# Side-chain swaps in a minibinder against an OLD protein-like TOPRIM domain

The target was an OLD protein-like TOPRIM domain-containing protein from Actinomycetes.

Target sequence: MRRIVLVEGESDRVALETLAARTGRDLATEGAEIVVMGGVTNVRRYATTYGPRGQGLEVEGLYDSPDESIIRRGLVDAGLDVPEDLALIGFHGCEPDLEHELIRALGTDVVEQVIAAEGETRSLDLLLQMPAQRGWTRVEVLHRFIGARSGRKARYARLLVEALGEGCAPPPLRAVLGTWTPT

Starting binder sequence: NHNLTPAQRRNAIALTLIRIAAVTHVIERYLRQIAEGLRSDAQDEKNRRSIAEGRRALVALGIRLRELLQ

Here is the predicted structure of the unmutated complex.
Amino acid sequence: MRRIVLVEGESDRVALETLAARTGRDLATEGAEIVVMGGVTNVRRYATTYGPRGQGLEVEGLYDSPDESIIRRGLVDAGLDVPEDLALIGFHGCEPDLEHELIRALGTDVVEQVIAAEGETRSLDLLLQMPAQRGWTRVEVLHRFIGARSGRKARYARLLVEALGEGCAPPPLRAVLGTWTPT
Amino acid sequence: NHNLTPAQRRNAIALTLIRIAAVTHVIERYLRQIAEGLRSDAQDEKNRRSIAEGRRALVALGIRLRELLQ
């Protein structure tokens, strides 16, 4: 039985696949397929294609909480019965996004250690010296660093998930993976 | 329900059971969060609303499951 996990970008897919692998799971063998929408406004199209008006598959997702209204509208338009809390139909929100969830779960010291181990301390130091970041918290600076390039987002999605302690994964990531594995 | 093949009916039953388990898991998570007492009153209130929604969803899923088993 197939289920579809809709995500906005490649970093979301990488985070979920890395977390599953860390727990000894292979999502493809479990019948779960992660679909990268390439933009949150595409949710209507993908939910229509896979959901009740299309292939009739179970459709779930991971989204950034600021995009919730766009997600909700697209799911309603795709024919889903959408409750006030999207988690009840398998759509789980990162607050405000994946990168913040990971930074929060690890703490800023561990994230900086991962950046240093990747050989990017100088790039981070350069960002810290820029006047535009005056008054930013360490969380905001690290978030900006990770988000500065698309390739960096996906790479750090893997590295930060790999750095998580056992049982310390952000709740929305655990929720997406946990709802599929009944015994 | 009336227009389902036996295979489609089996698939619909399986999906309904998966959805019941998923909603139950969300409710249990929110109940645990409330019991922990580590979140704001506003967040606990939001979680209680979600639990109430989840309970209503379980009733609807139960009705659907009974229809499919006929």
């Amino acid at each position: 039985m197939r289920r579809i996990v809709l995500v906005e970008g490649e970093s979301d897919r990488v985070a979920l696949e890395t977390l599953a692998a860390r727990t000894g799971r292979d999502l493809a063998t479990e019948g779960a397929e992660i679909v990268v929408m390439g933009g949150v406004t595409n949710v209507r199209r993908y939910a229509t294609t896979y959901g009740p008006r299309g292939q009739g598959l179970e459709v779930e997702g991971l989204y950034d909480s600021p995009d919730e209204s766009i997600i909700r509208r697209g799911l309603v338009d795709a024919g889903l019965d959408v409750p006030e809390d999207l988690a009840l139909i398998g759509f789980h929100g990162c607050e405000p996004d994946l990168e913040h969830e990971l930074i929060r779960a690890l703490g800023t010291d561990v994230v900086e250690q991962v950046i240093a181990a990747e050989g990017e301390t100088r790039s981070l130091d350069l960002l810290l010296q820029m006047p535009a970041q005056r008054g930013w918290t360490r969380v905001e600076v690290l978030h900006r660093f990770i988000g500065a390039r698309s390739g960096r987002k996906a790479r750090y999605a893997r590295l930060l998930v790999e750095a998580l302690g056992e049982g310390c994964a952000p709740p929305p990531l655990r929720a997406v993976l946990g709802t599929w594995t009944p015994t | 329900n009336h227009n389902l093949t036996p295979a489609q009916r089996r698939n619909a039953i399986a999906l309904t059971l998966i959805r019941i388990a998923a909603v139950t898991h969300v409710i249990e998570r929110y109940l645990r969060q409330i019991a922990e007492g580590l979140r704001s009153d506003a967040q606990d209130e939001k979680n209680r609303r979600s639990i109430a929604e989840g309970r209503r969803a379980l009733v609807a899923l139960g009705i659907r499951l009974r229809e499919l088993l006929q």

All structures and effects on binding described here were predicted by computation, and none was measured.

## Round 1: A to R at position 22

Swapping A to R at position 22, in the binder's first helix, made the modelled interaction much stronger. A22 had made no lasting contact. R22 formed salt bridges with the target's strand residues E58 and E60 and lay against target I89 and G90. A long, positive side chain apparently reached an acidic pair that a methyl group could not. This variant became the parent, the design on which further swaps were made.

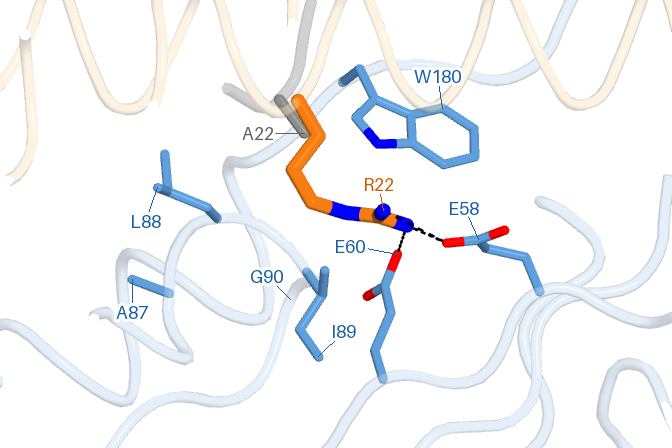
A to R at position 22 with target E58, E60, I89 and G90, showing the old side chain in gray, the new in orange and target residues in blue. Each close-up shows one of several predicted models, with close polar atoms joined by dashes; the text follows the consensus of the predictions, so the two can differ.

## Round 2: E to S at position 53

In the second helix, E to S at position 53 was predicted to be tolerated. E53 had rested against target P83, E84 and L88 and hydrogen-bonded to the backbone of target E84 and D85. S53 only grazed P83 and L88, while binder R49 gained a salt bridge with target E84. That bridge, or the removal of a negative charge beside an acidic loop, may have offset the lost contacts. The parent was kept.

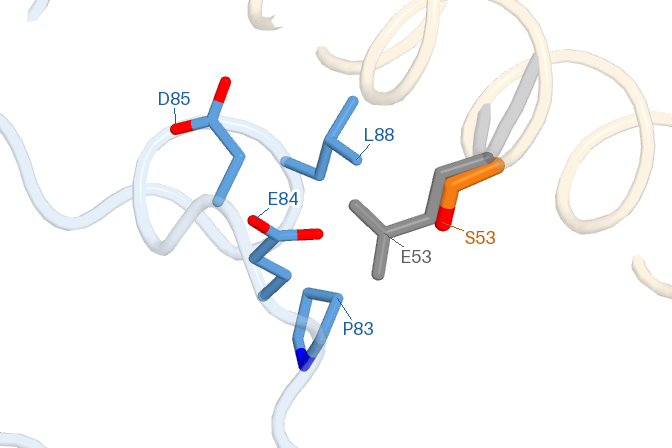
E to S at position 53 beside target P83, E84, D85 and L88.

## Round 3: S to R at position 50, E to K at position 53

Combining S to R at position 50 with E to K at position 53 gave a far poorer predicted binder, which was dropped. In the parent, S50 hydrogen-bonded to target D85 and E53 held the backbone of the same loop. The variant could not be placed reliably on the target, so its contacts were unknown. Positive charges might seem suited to an acidic loop, but these long side chains may not have fitted.

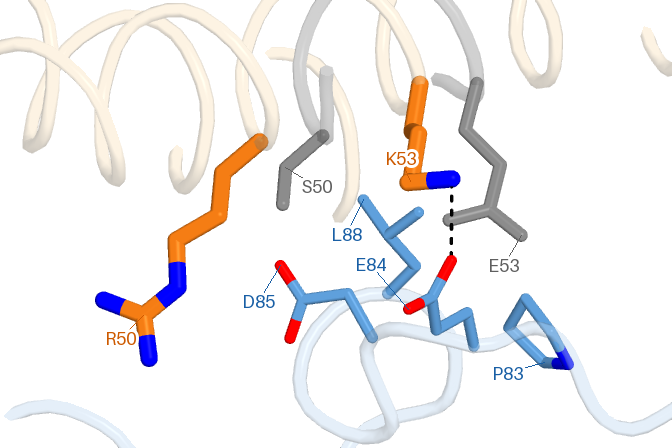
S to R at position 50 and E to K at position 53 with target P83, E84, D85 and L88.

## Round 4: I to Y at position 18, R to D at position 29

Two first-helix swaps, I to Y at position 18 and R to D at position 29, came out ahead in the prediction. I18 had touched only target M1. Y18 extended across target R3, E58, E60 and T179 as well, hydrogen-bonding to R3, E60 and the T179 backbone. Binder R29 had merely brushed target A87 and H92, whereas D29 formed a salt bridge with target R174. Either the broad, hydroxyl-tipped ring or the new charge pair could have contributed, and both were carried forward.

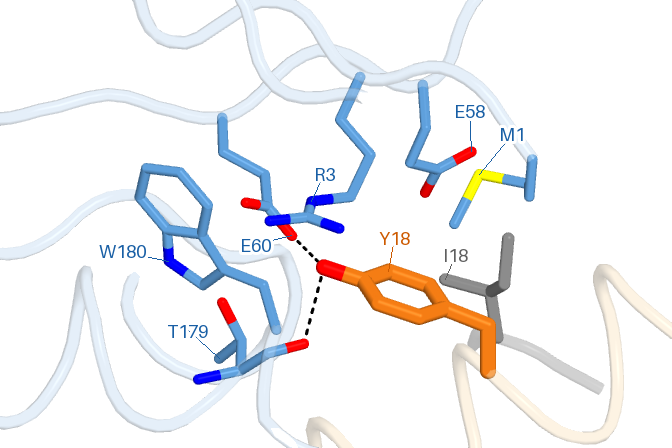
I to Y at position 18 among target M1, R3, E58, E60 and T179.

## Round 5: A to M at position 57

A to M at position 57 was predicted to stabilize the complex. A57, in the second helix, had no consistent partner, but M57 settled against target P83 and L88. Its flexible, nonpolar side chain probably covered hydrophobic surface beyond the reach of alanine. M57 joined Y18, R22 and D29 in the parent.

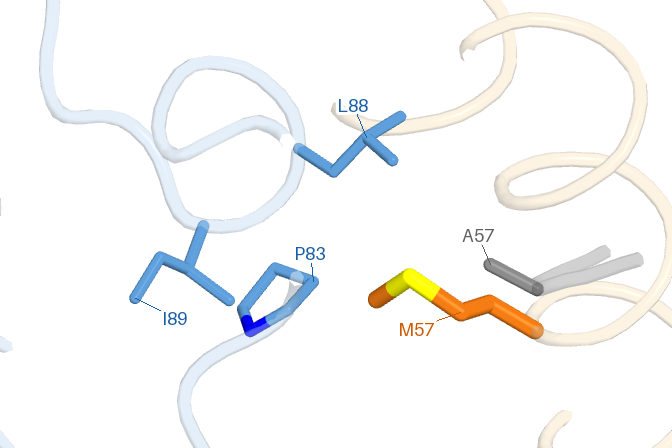
A to M at position 57 near target P83, L88 and I89.

## Round 6: R to H at position 22, E to V at position 53

With R to H at position 22 and E to V at position 53, the modelled interaction got weaker. H22 hydrogen-bonded to the backbone of target A87 and G90 but lacked the salt bridges to E58 and E60, as expected of a shorter, mostly neutral residue. V53 retained only the contact with target L88, and binder V26 lost touch with target A87. Since serine had been tolerated at position 53, the missing salt bridges were the likelier cause. Neither swap was kept.

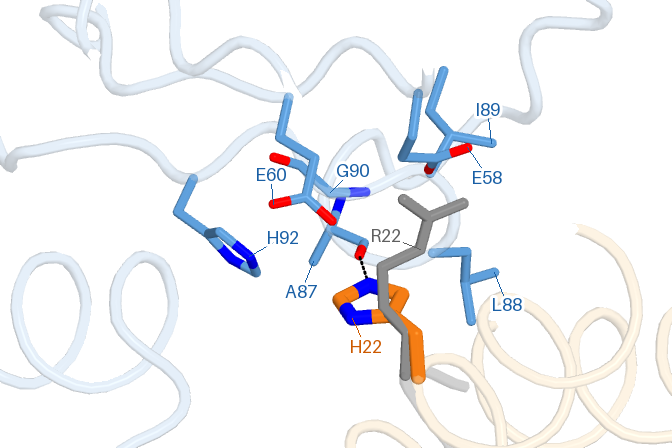
R to H at position 22 with target E58, E60, A87 and G90.

## Round 7: Y to Q at position 18, E to Y at position 53

The variant carrying Y to Q at position 18 and E to Y at position 53 came out far behind in the prediction. Q18 touched only target R3 and made none of the tyrosine's hydrogen bonds. Y53 lay against target P83 and L88 without bonding to the loop backbone, and binder R22 lost its hydrogen bond to the target I89 backbone. A salt bridge between binder R49 and target E84 apparently could not compensate, and the parent stood.

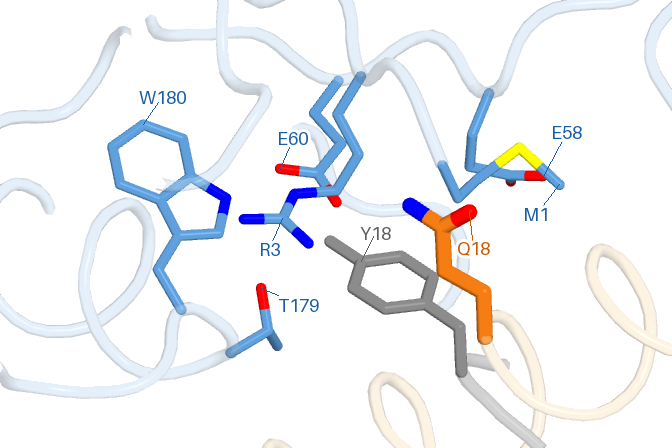
Y to Q at position 18 with target M1, R3, E58, E60 and T179.

## Round 8: Y to R at position 18, R to H at position 19

Y to R at position 18 together with R to H at position 19 was predicted to be damaging and was not retained. R18 gained a salt bridge with target E60, but gave up the ring's contacts with M1 and T179 and sat near the target's positive R3. H19 made a hydrogen bond to target E58 where R19 had made a salt bridge. Repulsion, reduced packing and the lost charge pair may all have played a part.

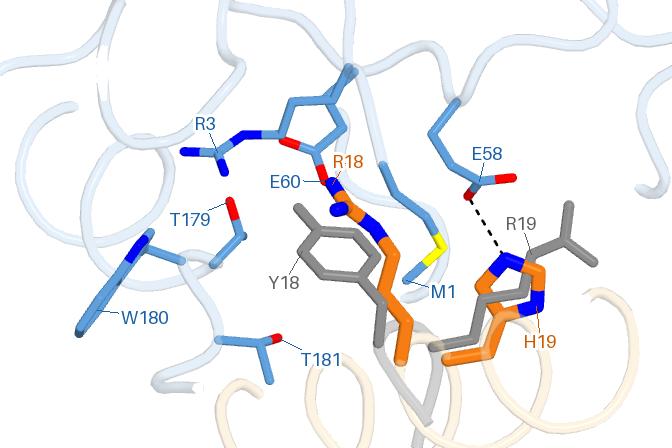
Y to R at position 18 and R to H at position 19 near target R3, E58 and E60.

## Round 9: S to R at position 50, E to R at position 53

Pairing S to R at position 50 with E to R at position 53 was predicted to destabilize the complex severely, so the parent remained. As in round 3, no dependable binding arrangement emerged. Both variants shared R50, suggesting that the small serine beside target D85 mattered, although a long basic residue at position 53 could also have been responsible.

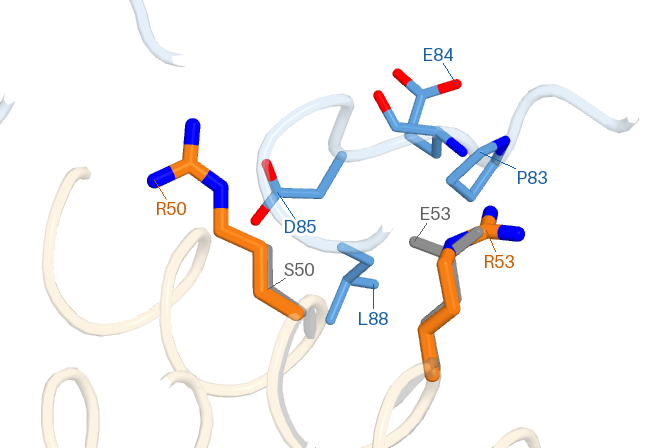
S to R at position 50 and E to R at position 53, overlaid on the parent's pose, with target P83, E84, D85 and L88.

## Round 10: H to Y at position 25

H to Y at position 25 left the modelled interaction essentially unchanged. H25, in the first helix, had skimmed target G178 and T179. The larger Y25 leaned on target A175 and T179, and binder R22 added packing against target E58. These extra contacts brought no evident benefit, and the swap was not adopted.

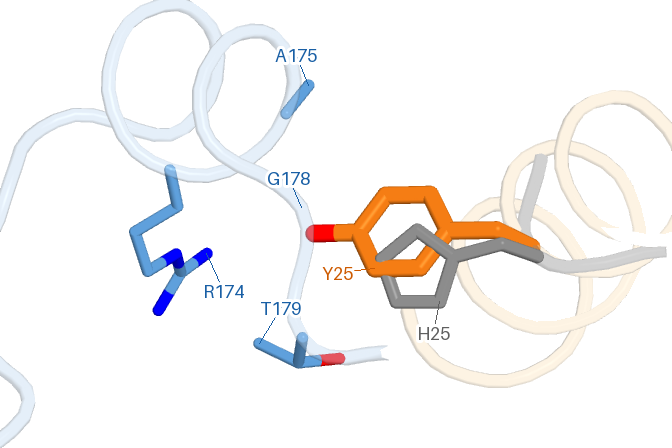
H to Y at position 25 beside target R174, A175, G178 and T179.

## Round 11: V to R at position 23

Changing V to R at position 23 produced a poorer predicted binder. R23 made fuller contact with target L88 than valine had, and its first-helix neighbours R19 and R22 gained packing against target E58 and E60, respectively. The contacts alone did not explain the decline, though placing a charge against leucine may have been costly. The parent kept V23.

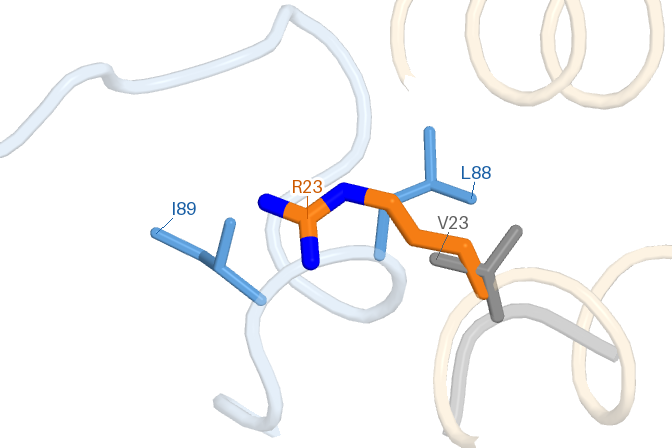
V to R at position 23 next to target L88 and I89.

## Round 12: Y to F at position 18, R to Q at position 22

Y to F at position 18 with R to Q at position 22 came out behind in the prediction. F18 still met target M1, R3 and E58 but, lacking the hydroxyl, made no hydrogen bonds to R3 or E60. Neutral Q22 touched only target I89 and formed neither salt bridge. Lost polar contacts at either position could account for the result, and both swaps were discarded.

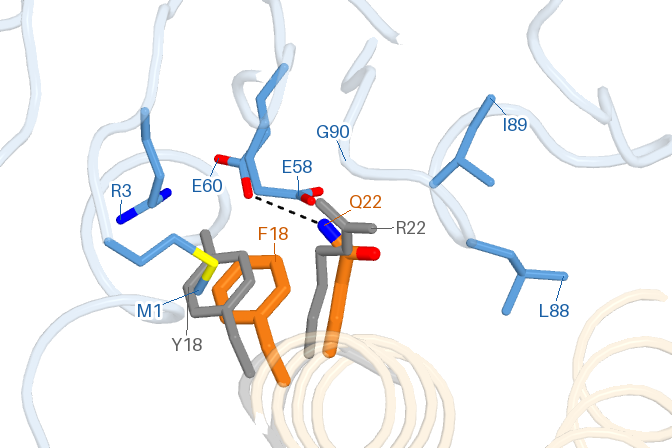
Y to F at position 18 and R to Q at position 22 with target M1, R3, E58, E60 and I89.

## Round 13: Y to L at position 18, A to E at position 42

The modelled interaction weakened with Y to L at position 18 and A to E at position 42, and the parent was retained. Like phenylalanine, L18 contacted target M1, R3 and E58 without hydrogen bonds. Binder R22 also lost its bond to the target I89 backbone. Position 42, in the second helix, had no stable contact before or after, making the loss of tyrosine the more plausible cause.

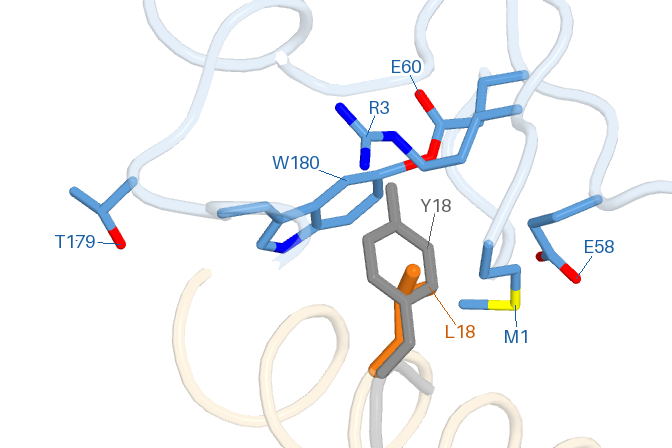
Y to L at position 18 among target M1, R3, E58, E60 and T179.

## Round 14: Y to N at position 18, R to N at position 22

Y to N at position 18 and R to N at position 22 were together predicted to be highly damaging. N18 preserved only the contact with target M1 and a hydrogen bond to R3, while N22 scarcely reached target E60 and T179. Both amides seemed too short to engage the acidic pair, and neither was carried forward.

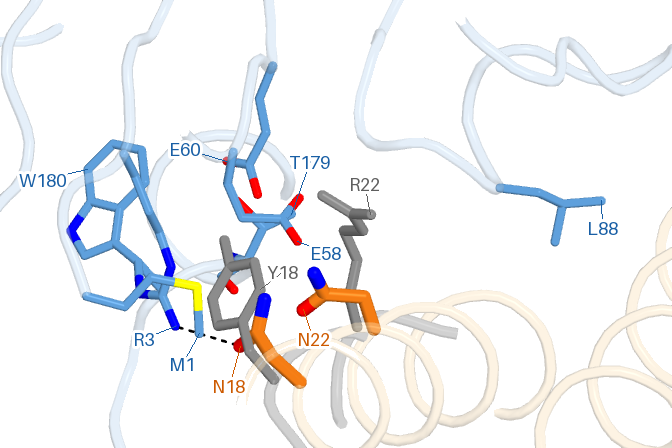
Y to N at position 18 and R to N at position 22 with target M1, R3, E58, E60 and T179.

## Round 15: N to H at position 3, L to M at position 4

The variant with N to H at position 3 and L to M at position 4 came out level in the prediction. Both positions lay in a binder loop and made no sustained target contact in either form, consistent with the lack of effect. The parent was unchanged.

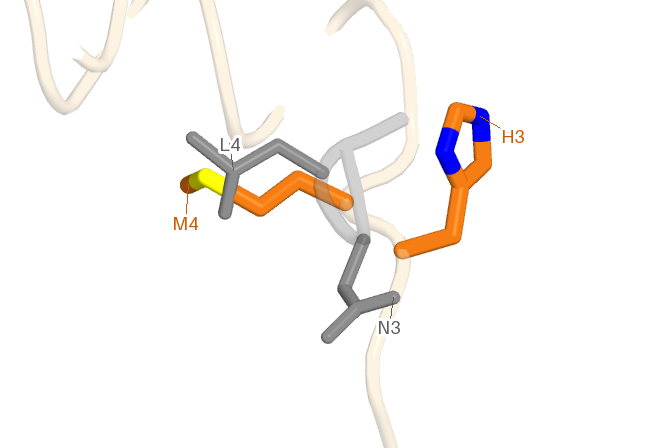
N to H at position 3 and L to M at position 4, with no target residue near enough to draw.

## Round 16: E to N at position 53, G to F at position 54

E to N at position 53 plus G to F at position 54 yielded a much poorer predicted binder, which was set aside. Its placement was too uncertain to assign contacts. In the parent, E53 bonded to the target's acidic loop and G54 lay just within reach of target L88. A bulky ring at position 54 may have crowded that surface, but this swap was not tested alone.

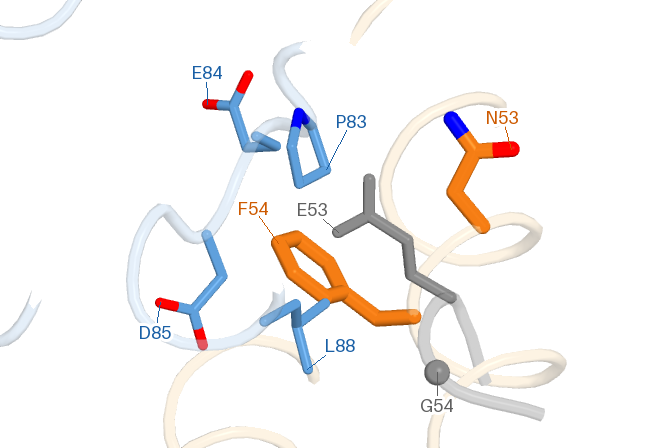
E to N at position 53 and G to F at position 54 with target P83, E84, D85 and L88.

## Round 17: R to K at position 22

R to K at position 22 was predicted to be tolerated, with no clear gain. K22 reproduced arginine's salt bridges with target E58 and E60 and its hydrogen bond to the I89 backbone, while binder A21 picked up a contact with target W180. Length and positive charge therefore appeared to matter more than arginine's particular shape. The parent kept R22.

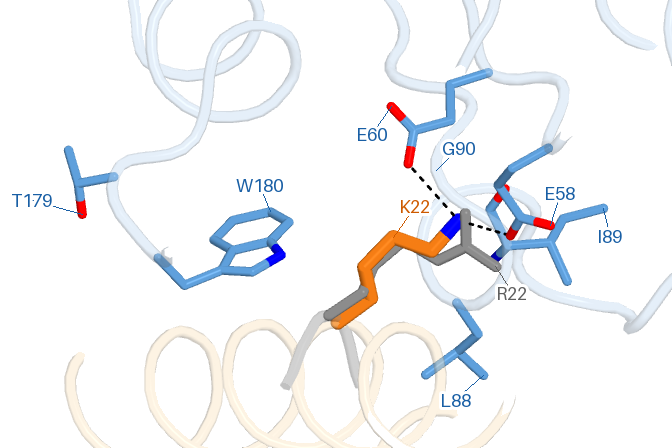
R to K at position 22 with target E58, E60, I89 and W180.

## The resulting design

The best design of the series was that of round 5, a far better predicted binder than the start. It carried I to Y at position 18, A to R at position 22, R to D at position 29 and A to M at position 57.

Final binder sequence: NHNLTPAQRRNAIALTLYRIARVTHVIEDYLRQIAEGLRSDAQDEKNRRSIAEGRRMLVALGIRLRELLQ

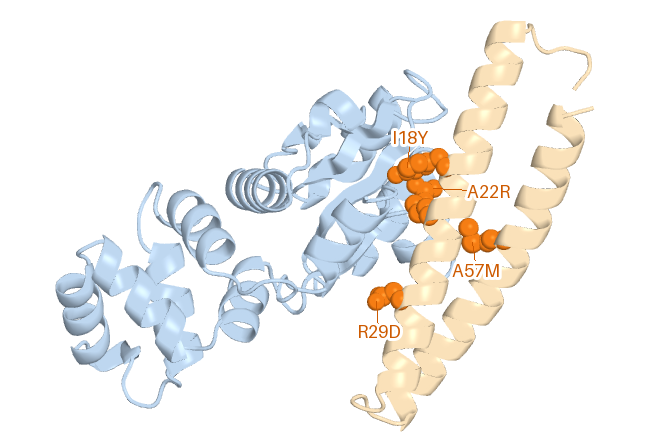
The whole final complex, with the target in pale blue, the binder in pale orange and side chains that differ from the start as orange spheres.

## What the predictions favored against this target

On the binder's first helix, the predictions favored a long, positive residue, R or K, at position 22, facing target E58 and E60. Tyrosine appeared best suited to position 18, where it combined broad packing with hydrogen bonds to target R3 and E60, although it was never varied alone. Binder L15 and R19 also engaged target E58, V26 covered target A87 and L88, and Y30 hydrogen-bonded to target D85. The separate value of binder D29 remained unresolved.

On the second helix, the predictions favored nonpolar M57 against target P83 and L88, alongside a small hydrogen-bonding S50 at target D85 and a compact G54. Position 53 accepted either E or S.

The predictions argued against arginine at position 23 and against combinations that replaced Y18 or put a shorter, neutral residue at position 22. Among the most damaging in the models were paired basic residues at positions 50 and 53, despite the acidic loop opposite, and F54 combined with N53.